Target, a HEPN domain-containing protein from Thermoprotei: MSLEEYVLELASKDLDPQERARESIQVARDLLEQAREELEKGDVRQVAEKAWSAAALAVKAYAWWREGKRLVSHGDLWTYKRRMEAEIGEWVYNTWAIAHSIYTCFYEGWCSREDVEKALKEVEKLVDEVESRIKLQSSGRQYGENKLKP

Starting binder, an 81-residue minibinder: SAEAARFVREFEEAVRRLLERAGLPPDALDLDTATEEEAKALFREMLRKMFSDISPERLDAYAAGLAKFMLEYRRAKAALQ

This is the structural model for those sequences.
């Protein structure tokens, strides 16, 4: 769990599910911005950690937004992303698998810059998609309600 | 318990990393003796650099939450001894 993810988890306990979703996706975006900065510095390990944490927070945000559901374990995340695959598209599986693989290589210390840069781009797509869905419900009720009631 | 020990170590590491990111000395916040008010003020400063689009109200709430967890940290640490 990244520092940002940990701080969010501790600090957001009193928020309702929609607030938690918005905060989670905002933190995910902040992590991606920081990951881009670390990429410029050549800190592959930090890029990998931040990209993985952003992907995890995107799934957590979707669960809060979609169902008011708290995801805790890696198993919870893997299980729930299958719903995202069905509702968003099969590419979510590939993005999740890539994000998880760079987390592994970060821990093992063998990631290349190219590997993490590709993963970062894929995770940005996921975060953009989740943020878009959350914001459309907030600003355009008919879009958000239709997506919540499949 | 193992859960209490994990929380104590995770919280200590998180605070260490927050201080480091903020460019503050590792002893700028004494987790065992700081007041909740002192801790909140310092957490607010450290978190301001971490979250780029957070409102002042949200930043204050996050800092307050961390200060509360500093008290939980003390309880957990005491229970391990």
């Amino acid at each position: 769990m990244s520092l940002e993810e940990y701080v969010l988890e501790l600090a957001s306990k009193d928020l309702d599910p929609q607030e938690r979703a918005r905060e989670s996706i905002q933190v995910a975006r902040d992590l991606l911005e920081q990951a881009r900065e670390e990429l410029e510095k050549g800190d592959v390990r930090q890029v990998a950690e931040k990209a993985w944490s952003a992907a995890a927070l995107a799934v957590k945000a979707y669960a809060w937004w979609r169902e008011g559901k708290r995801l805790v374990s890696h198993g919870d995340l893997w299980t729930y992303k299958r719903r995202m695959e069905a509702e968003i598209g099969e590419w979510v599986y590939n993005t999740w698998a890539i994000a998880h693989s760079i987390y592994t290589c970060f821990y093992e210390g063998w990631c290349s810059r190219e590997d993490v840069e590709k993963a970062l781009k894929e995770v940005e797509k996921l975060v953009d998609e989740v943020e878009s869905r959350i914001k459309l419900q907030s600003s355009g009720r008919q879009y958000g309600e239709n997506k919540l009631k499949p | 318990s193992a859960e209490a020990a994990r929380f104590v170590r995770e919280f200590e590491e998180a605070v260490r990393r927050l201080l480091e990111r903020a460019g503050l000395p590792p002893d700028a916040l004494d987790l065992d003796t700081a007041t909740e008010e002192e801790a909140k003020a310092l957490f607010r400063e450290m978190l301001r650099k971490m979250f780029s689009d957070i409102s002042p109200e949200r930043l204050d709430a996050y800092a307050a939450g961390l200060a509360k967890f500093m008290l939980e940290y003390r309880r957990a640490k005491a229970a391990l001894q």

The site is mostly helical. Target residues L3, Y6, V7, L8, L10, A11 and V27 form a hydrophobic surface, accompanied by the acidic E4, E23, D30, E33 and E37, the polar Q26 and Q34, and a loop carrying K13. The binder meets it with three helices and the loop between helices 2 and 3. All structures and binding changes described here are computed predictions, not laboratory measurements.

If E10R, L18V and R58K are applied to the starting binder, predicted binding drops sharply. In the starting complex, binder E10 only grazes target Y6, binder L18 rests against target L3 and V7, and binder R58 forms a salt bridge with target E23. The candidate cannot be placed reliably on the target, so its contacts are unknown. Valine has less reach than leucine, and lysine offers fewer hydrogen-bonding arrangements than arginine, but the loss cannot be assigned to any one mutation. The starting binder remains the current lead.

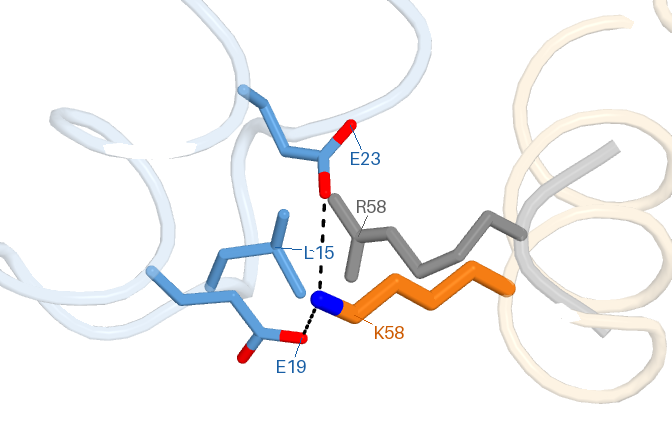
R58K beside target L15, E19 and E23, with the old side chain in gray, the new one in orange and target residues in blue. The close-ups each come from a single predicted structure, whose polar contacts are dashed; the text counts only contacts that most of the models share.

The D53K candidate's predicted affinity is much higher than that of the current lead. Binder D53, in the loop, holds a negative charge close to target D30. The lysine that replaces it lies along target D30 and E33 and forms a salt bridge with E37, while the neighboring binder I54 gains contact with D30. The likely explanation is that a single substitution both removes a repulsion and adds an attraction at this acidic patch. D53K is carried forward.

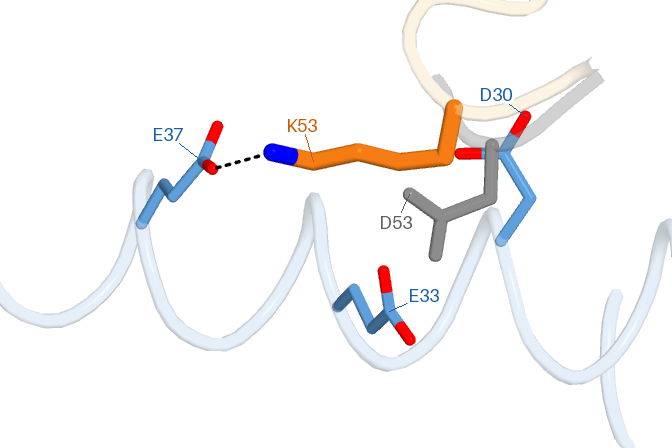
D53K with target D30, E33 and E37, the old binder superimposed on the new pose.

Versus the current lead, L18Y is predicted to bind far worse. Leucine at this helix 1 position contacts target L3 and V7, whereas tyrosine only brushes L3. The interface also shifts elsewhere: binder F51 loses target V7 and binder I54 loses target D30, although binder F11, M46 and L66 gain contacts. A large, rigid ring with a polar tip probably fits poorly in the space leucine occupies. The mutation is dropped.

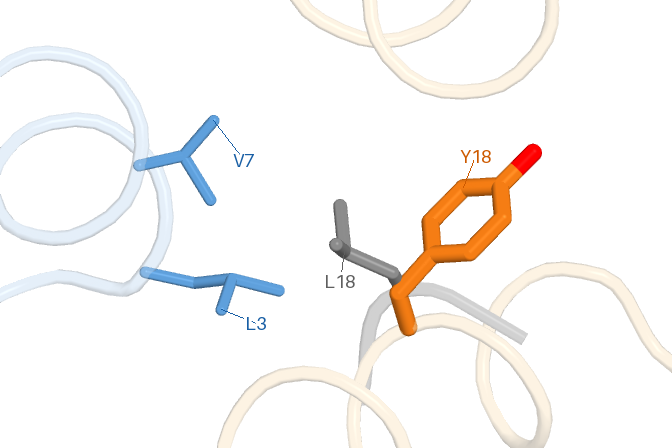
L18Y with target L3 and V7.

Relative to the current lead, E10D, F51W and Y62F together weaken the modelled association. Binder position 10 touches target Y6 with either acid. Binder W51 keeps the phenylalanine's contacts with target E4, V7 and V27 and adds L8. Binder F62 stays against target L8, A11 and E23 and reaches V27, but lacks the hydroxyl that hydrogen-bonds to E23, and binder I54 loses target D30. The missing hydrogen bond or the bulk of tryptophan may outweigh the added nonpolar contact. None of these mutations is kept.

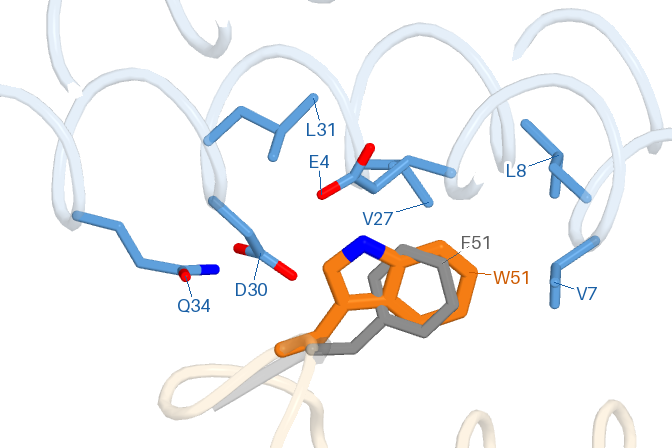
F51W among target E4, V7, L8, V27, D30, L31 and Q34.

For R17E with L18M, the prediction is an improvement. Both mutations lie in helix 1. Binder E17 keeps the arginine's contact with target L3 but brings a like charge near target E49, and binder M18 touches target L3 without the leucine's contact with V7. These contacts do not explain the gain, although flexible methionine appears easier to accommodate at position 18 than tyrosine. Both mutations join D53K in the current lead.

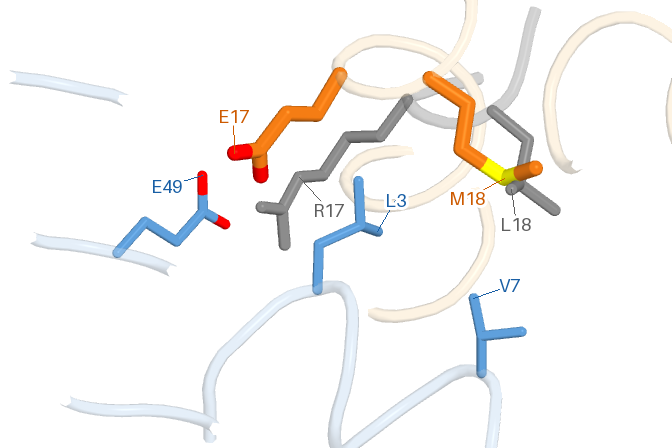
R17E and L18M with target L3, V7 and E49.

Against the target, the candidate carrying E10F and R58H is predicted to perform far worse than the current lead. It has no dependable bound structure. In the lead, binder E10 lies against target Y6 and binder R58, on helix 3, pairs with target E23. Histidine is shorter than arginine and mostly uncharged, so it plausibly gives up that salt bridge, though E10F may also contribute. The lead is unchanged.

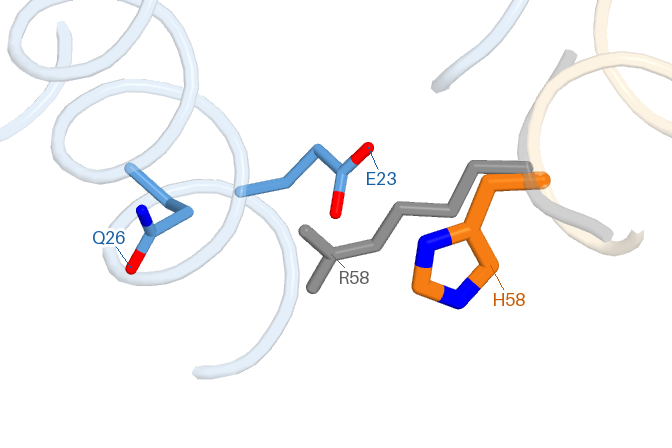
R58H with target E23 and Q26, the candidate superimposed on the earlier design's pose.

If K53S and I54V are introduced, binding is expected to go down. Binder K53 spans target D30, E33 and Q34 and pairs with E37, while serine hydrogen-bonds only to D30. Binder I54 touches target V27, but valine makes no lasting contact. Nearby, binder S52 trades a hydrogen bond to target Q34 for bonding to D30, and binder F51 loses target L31. Short-range hydrogen bonds may be a poor substitute for the reach and charge of lysine, but the two mutations are not separated here. Both are discarded.

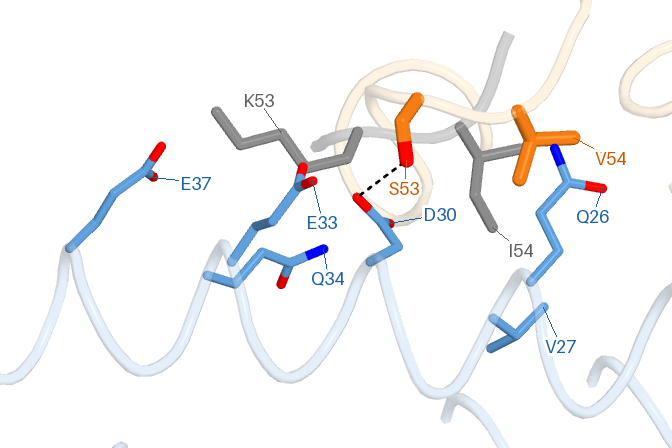
K53S and I54V with target Q26, V27, D30, E33, Q34 and E37.

With R58H and F69Y, computed affinity is much lower than that of the current lead. Binder H58 still touches target E23, but a hydrogen bond replaces the salt bridge. Binder Y69 retains the contacts with target L10 and K13 and adds a hydrogen bond to K13. Among other changes, binder R21 loses a salt bridge with target E49. Both candidates containing R58H fare badly, which suggests that arginine matters opposite E23, although neither tests that mutation alone. The lead stays as it is.

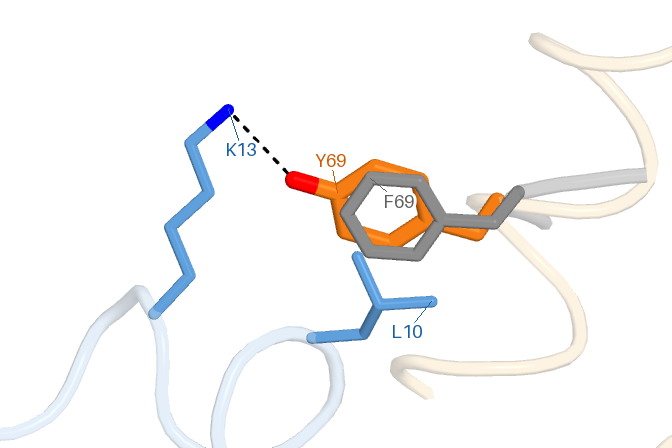
F69Y with target L10 and K13.

Versus the current lead, the combination of E10R and Y62Q is predicted to bind far worse, and no reliable complex emerges. In the lead, binder E10 contacts target Y6, and binder Y62 sets its ring against target L8 and A11 while hydrogen-bonding to E23. Glutamine can form hydrogen bonds but lacks the broad aromatic face, which may account for the loss. E10R also appears in an earlier unfavorable candidate and could share responsibility. Neither mutation is retained.

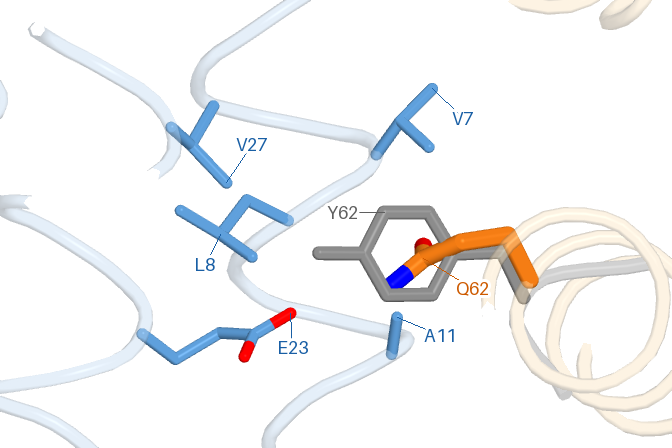
Y62Q with target V7, L8, A11, E23 and V27, the candidate superimposed on the earlier design's pose.

Relative to the current lead, L47Y greatly weakens the predicted association. This helix 2 position contacts target V7 as either leucine or tyrosine, so its own contact does not explain the result. Elsewhere, binder R21 loses its salt bridge with target E49, binder F51 loses target L31, and the loop exchanges a hydrogen bond to target Q34 for new interactions with D30 and E33. The larger ring may disturb how the binder seats. Leucine is kept.

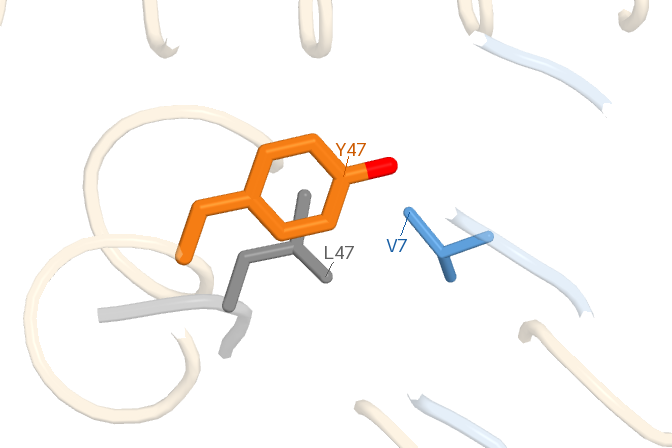
L47Y with target V7.

I54S with F69M amounts to a predicted improvement. In the loop, binder S54 exchanges the isoleucine's nonpolar contact with target V27 for a hydrogen bond to D30, and binder Y62 now touches V27. On helix 3, binder M69 contacts target L10 and K13, as phenylalanine does. A small hydrogen-bond donor plausibly suits the acidic surface facing the loop, though methionine could also fit its site better. Both mutations enter the current lead.

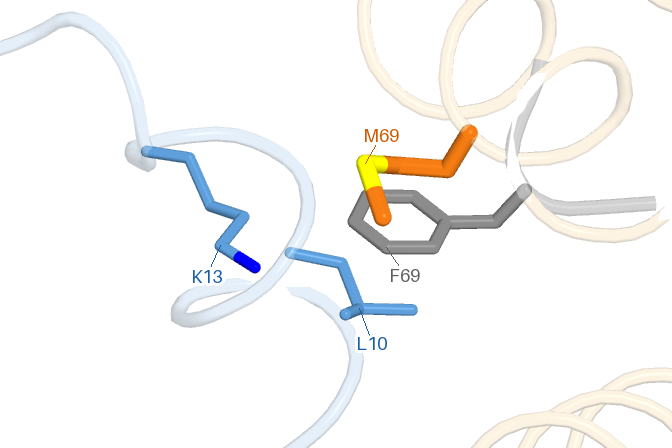
F69M with target L10 and K13.

Against the target, the candidate with E17Y and S54Y performs far worse in the prediction than the current lead. Its placement is too uncertain to read contacts from. The mutations replace binder E17, which lies against target L3, and binder S54, which hydrogen-bonds to target D30. Tyrosine's hydroxyl sits much farther from the backbone than serine's, and a ring at either position could crowd the interface. The candidate is set aside.

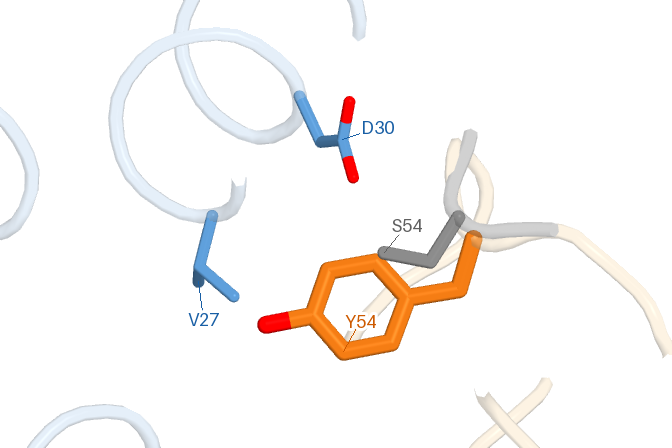
S54Y with target V27 and D30, the candidate superimposed on the earlier design's pose.

If R21V, K53Q and L66R are applied, predicted binding falls steeply, and the model settles on no trustworthy pose. In the lead, binder R21 touches target L3 and pairs with E4, binder K53 pairs with target E37, and binder L66 covers target V7 and L10. The mutations remove the positive charges behind both salt bridges and put a charge opposite a hydrophobic surface. Any of these changes could be costly, and none is carried forward.

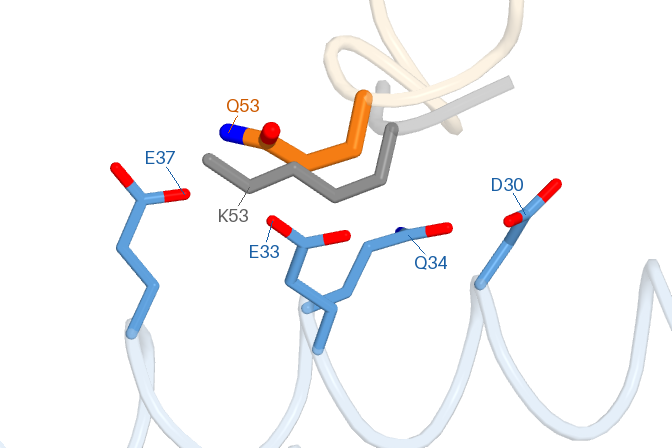
K53Q with target D30, E33, Q34 and E37, the candidate superimposed on the earlier design's pose.

The E17Q candidate's modelled affinity is about the same as that of the current lead. Glutamate and glutamine are similar in size, and both rest against target L3. The negative charge at binder position 17 therefore seems to matter little in this setting. The lead keeps E17.

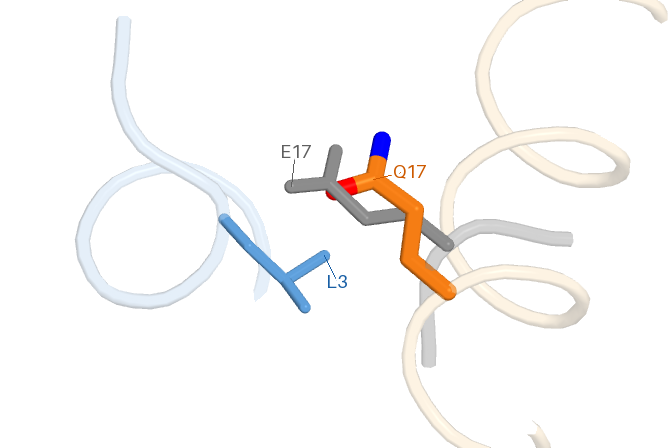
E17Q with target L3.

Versus the current lead, F51Q with S54R is expected to bind worse. Binder F51 sits against target E4, V7 and V27, whereas glutamine makes only glancing contact with V7, V27, D30 and Q34. Binder R54 gives up the serine's hydrogen bond but lies along target Q26 and D30 and forms a salt bridge with E23. Binder K53 and R58 lose contact with target Q34 and Q26, respectively. The new charge pair apparently does not make up for these losses, of which the aromatic packing may be the most important. The lead is retained.

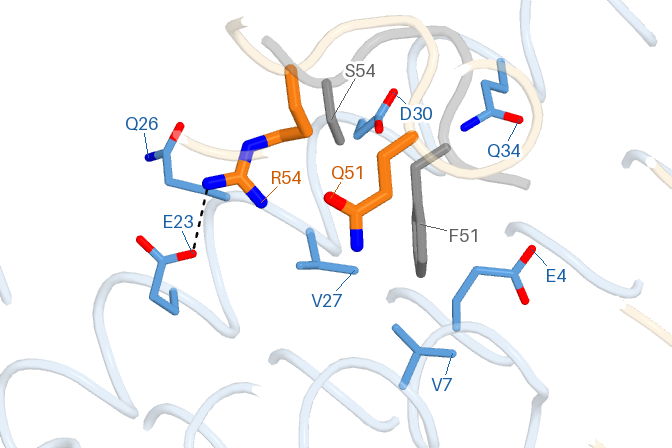
F51Q and S54R with target E4, V7, E23, Q26, V27, D30 and Q34.

For L42A, K49E and A61K together, the computed result is an improvement. None of the three original binder residues contacts the target consistently. On helix 2, binder A42 still makes no stable contact and binder E49 only skims target Q34. On helix 3, binder K61 forms a salt bridge with target E23, alongside binder R58. The backbones of binder K53 and S54 also gain hydrogen bonds to target D30, while binder M18 loses target L3. The added salt bridge is a plausible contributor, but no candidate isolates it. All three mutations are kept.

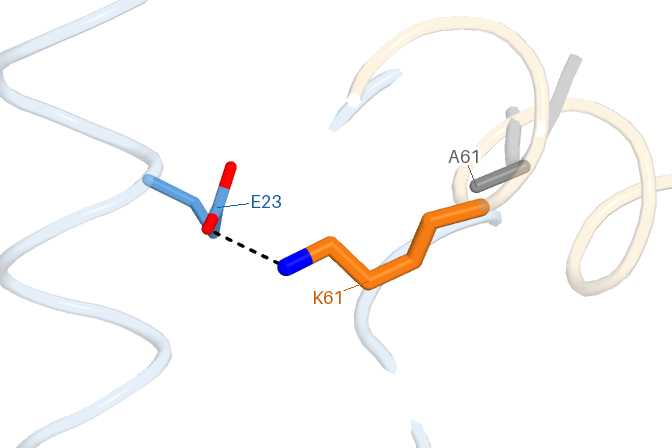
A61K with target E23.

This candidate ranks highest in the series. It carries R17E, L18M, L42A, K49E, D53K, I54S, A61K and F69M, has a confidently modelled interface, and is predicted to bind far better than the starting binder.

Its sequence: SAEAARFVREFEEAVREMLERAGLPPDALDLDTATEEEAKAAFREMLREMFSKSSPERLDKYAAGLAKMMLEYRRAKAALQ

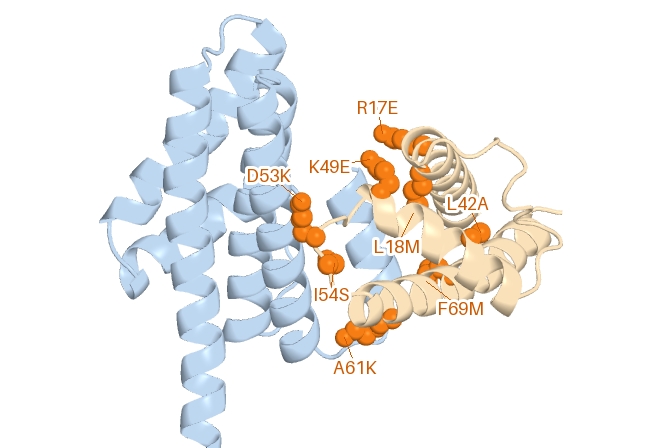
The whole final complex, with the target in pale blue, the binder in pale orange and side chains that differ from the start as orange spheres.

The predictions favor a binder that covers the target's hydrophobic surface with closely fitting nonpolar side chains. Binder M18, M50 and F51 gather around target V7, binder F11, L66 and M69 cover target L10, and binder A14 meets target Y6. The best-ranked choices are leucine or methionine at position 18, leucine at 47 and 66, phenylalanine at 51, and tyrosine at 62, where the ring covers target L8 and A11 and the hydroxyl reaches E23. Position 17 accepts glutamate or glutamine.

Around this surface, the predictions favor positive charges and hydrogen-bond donors facing the target's acids. Lysine at binder position 53, opposite target D30, E33 and E37, has the clearest support because it is tested alone. Support for binder R21 opposite target E4, binder R58 and K61 opposite target E23, and a small serine at 54 opposite target D30 comes from combined mutations and is less certain.

The predictions most directly disfavor aspartate at binder position 53 and tyrosine at 18 or 47. Combined mutations also argue against replacing binder R58, placing bulky residues at 54, or putting glutamine at 51 or 62 or arginine at 66, where the binder meets hydrophobic target residues.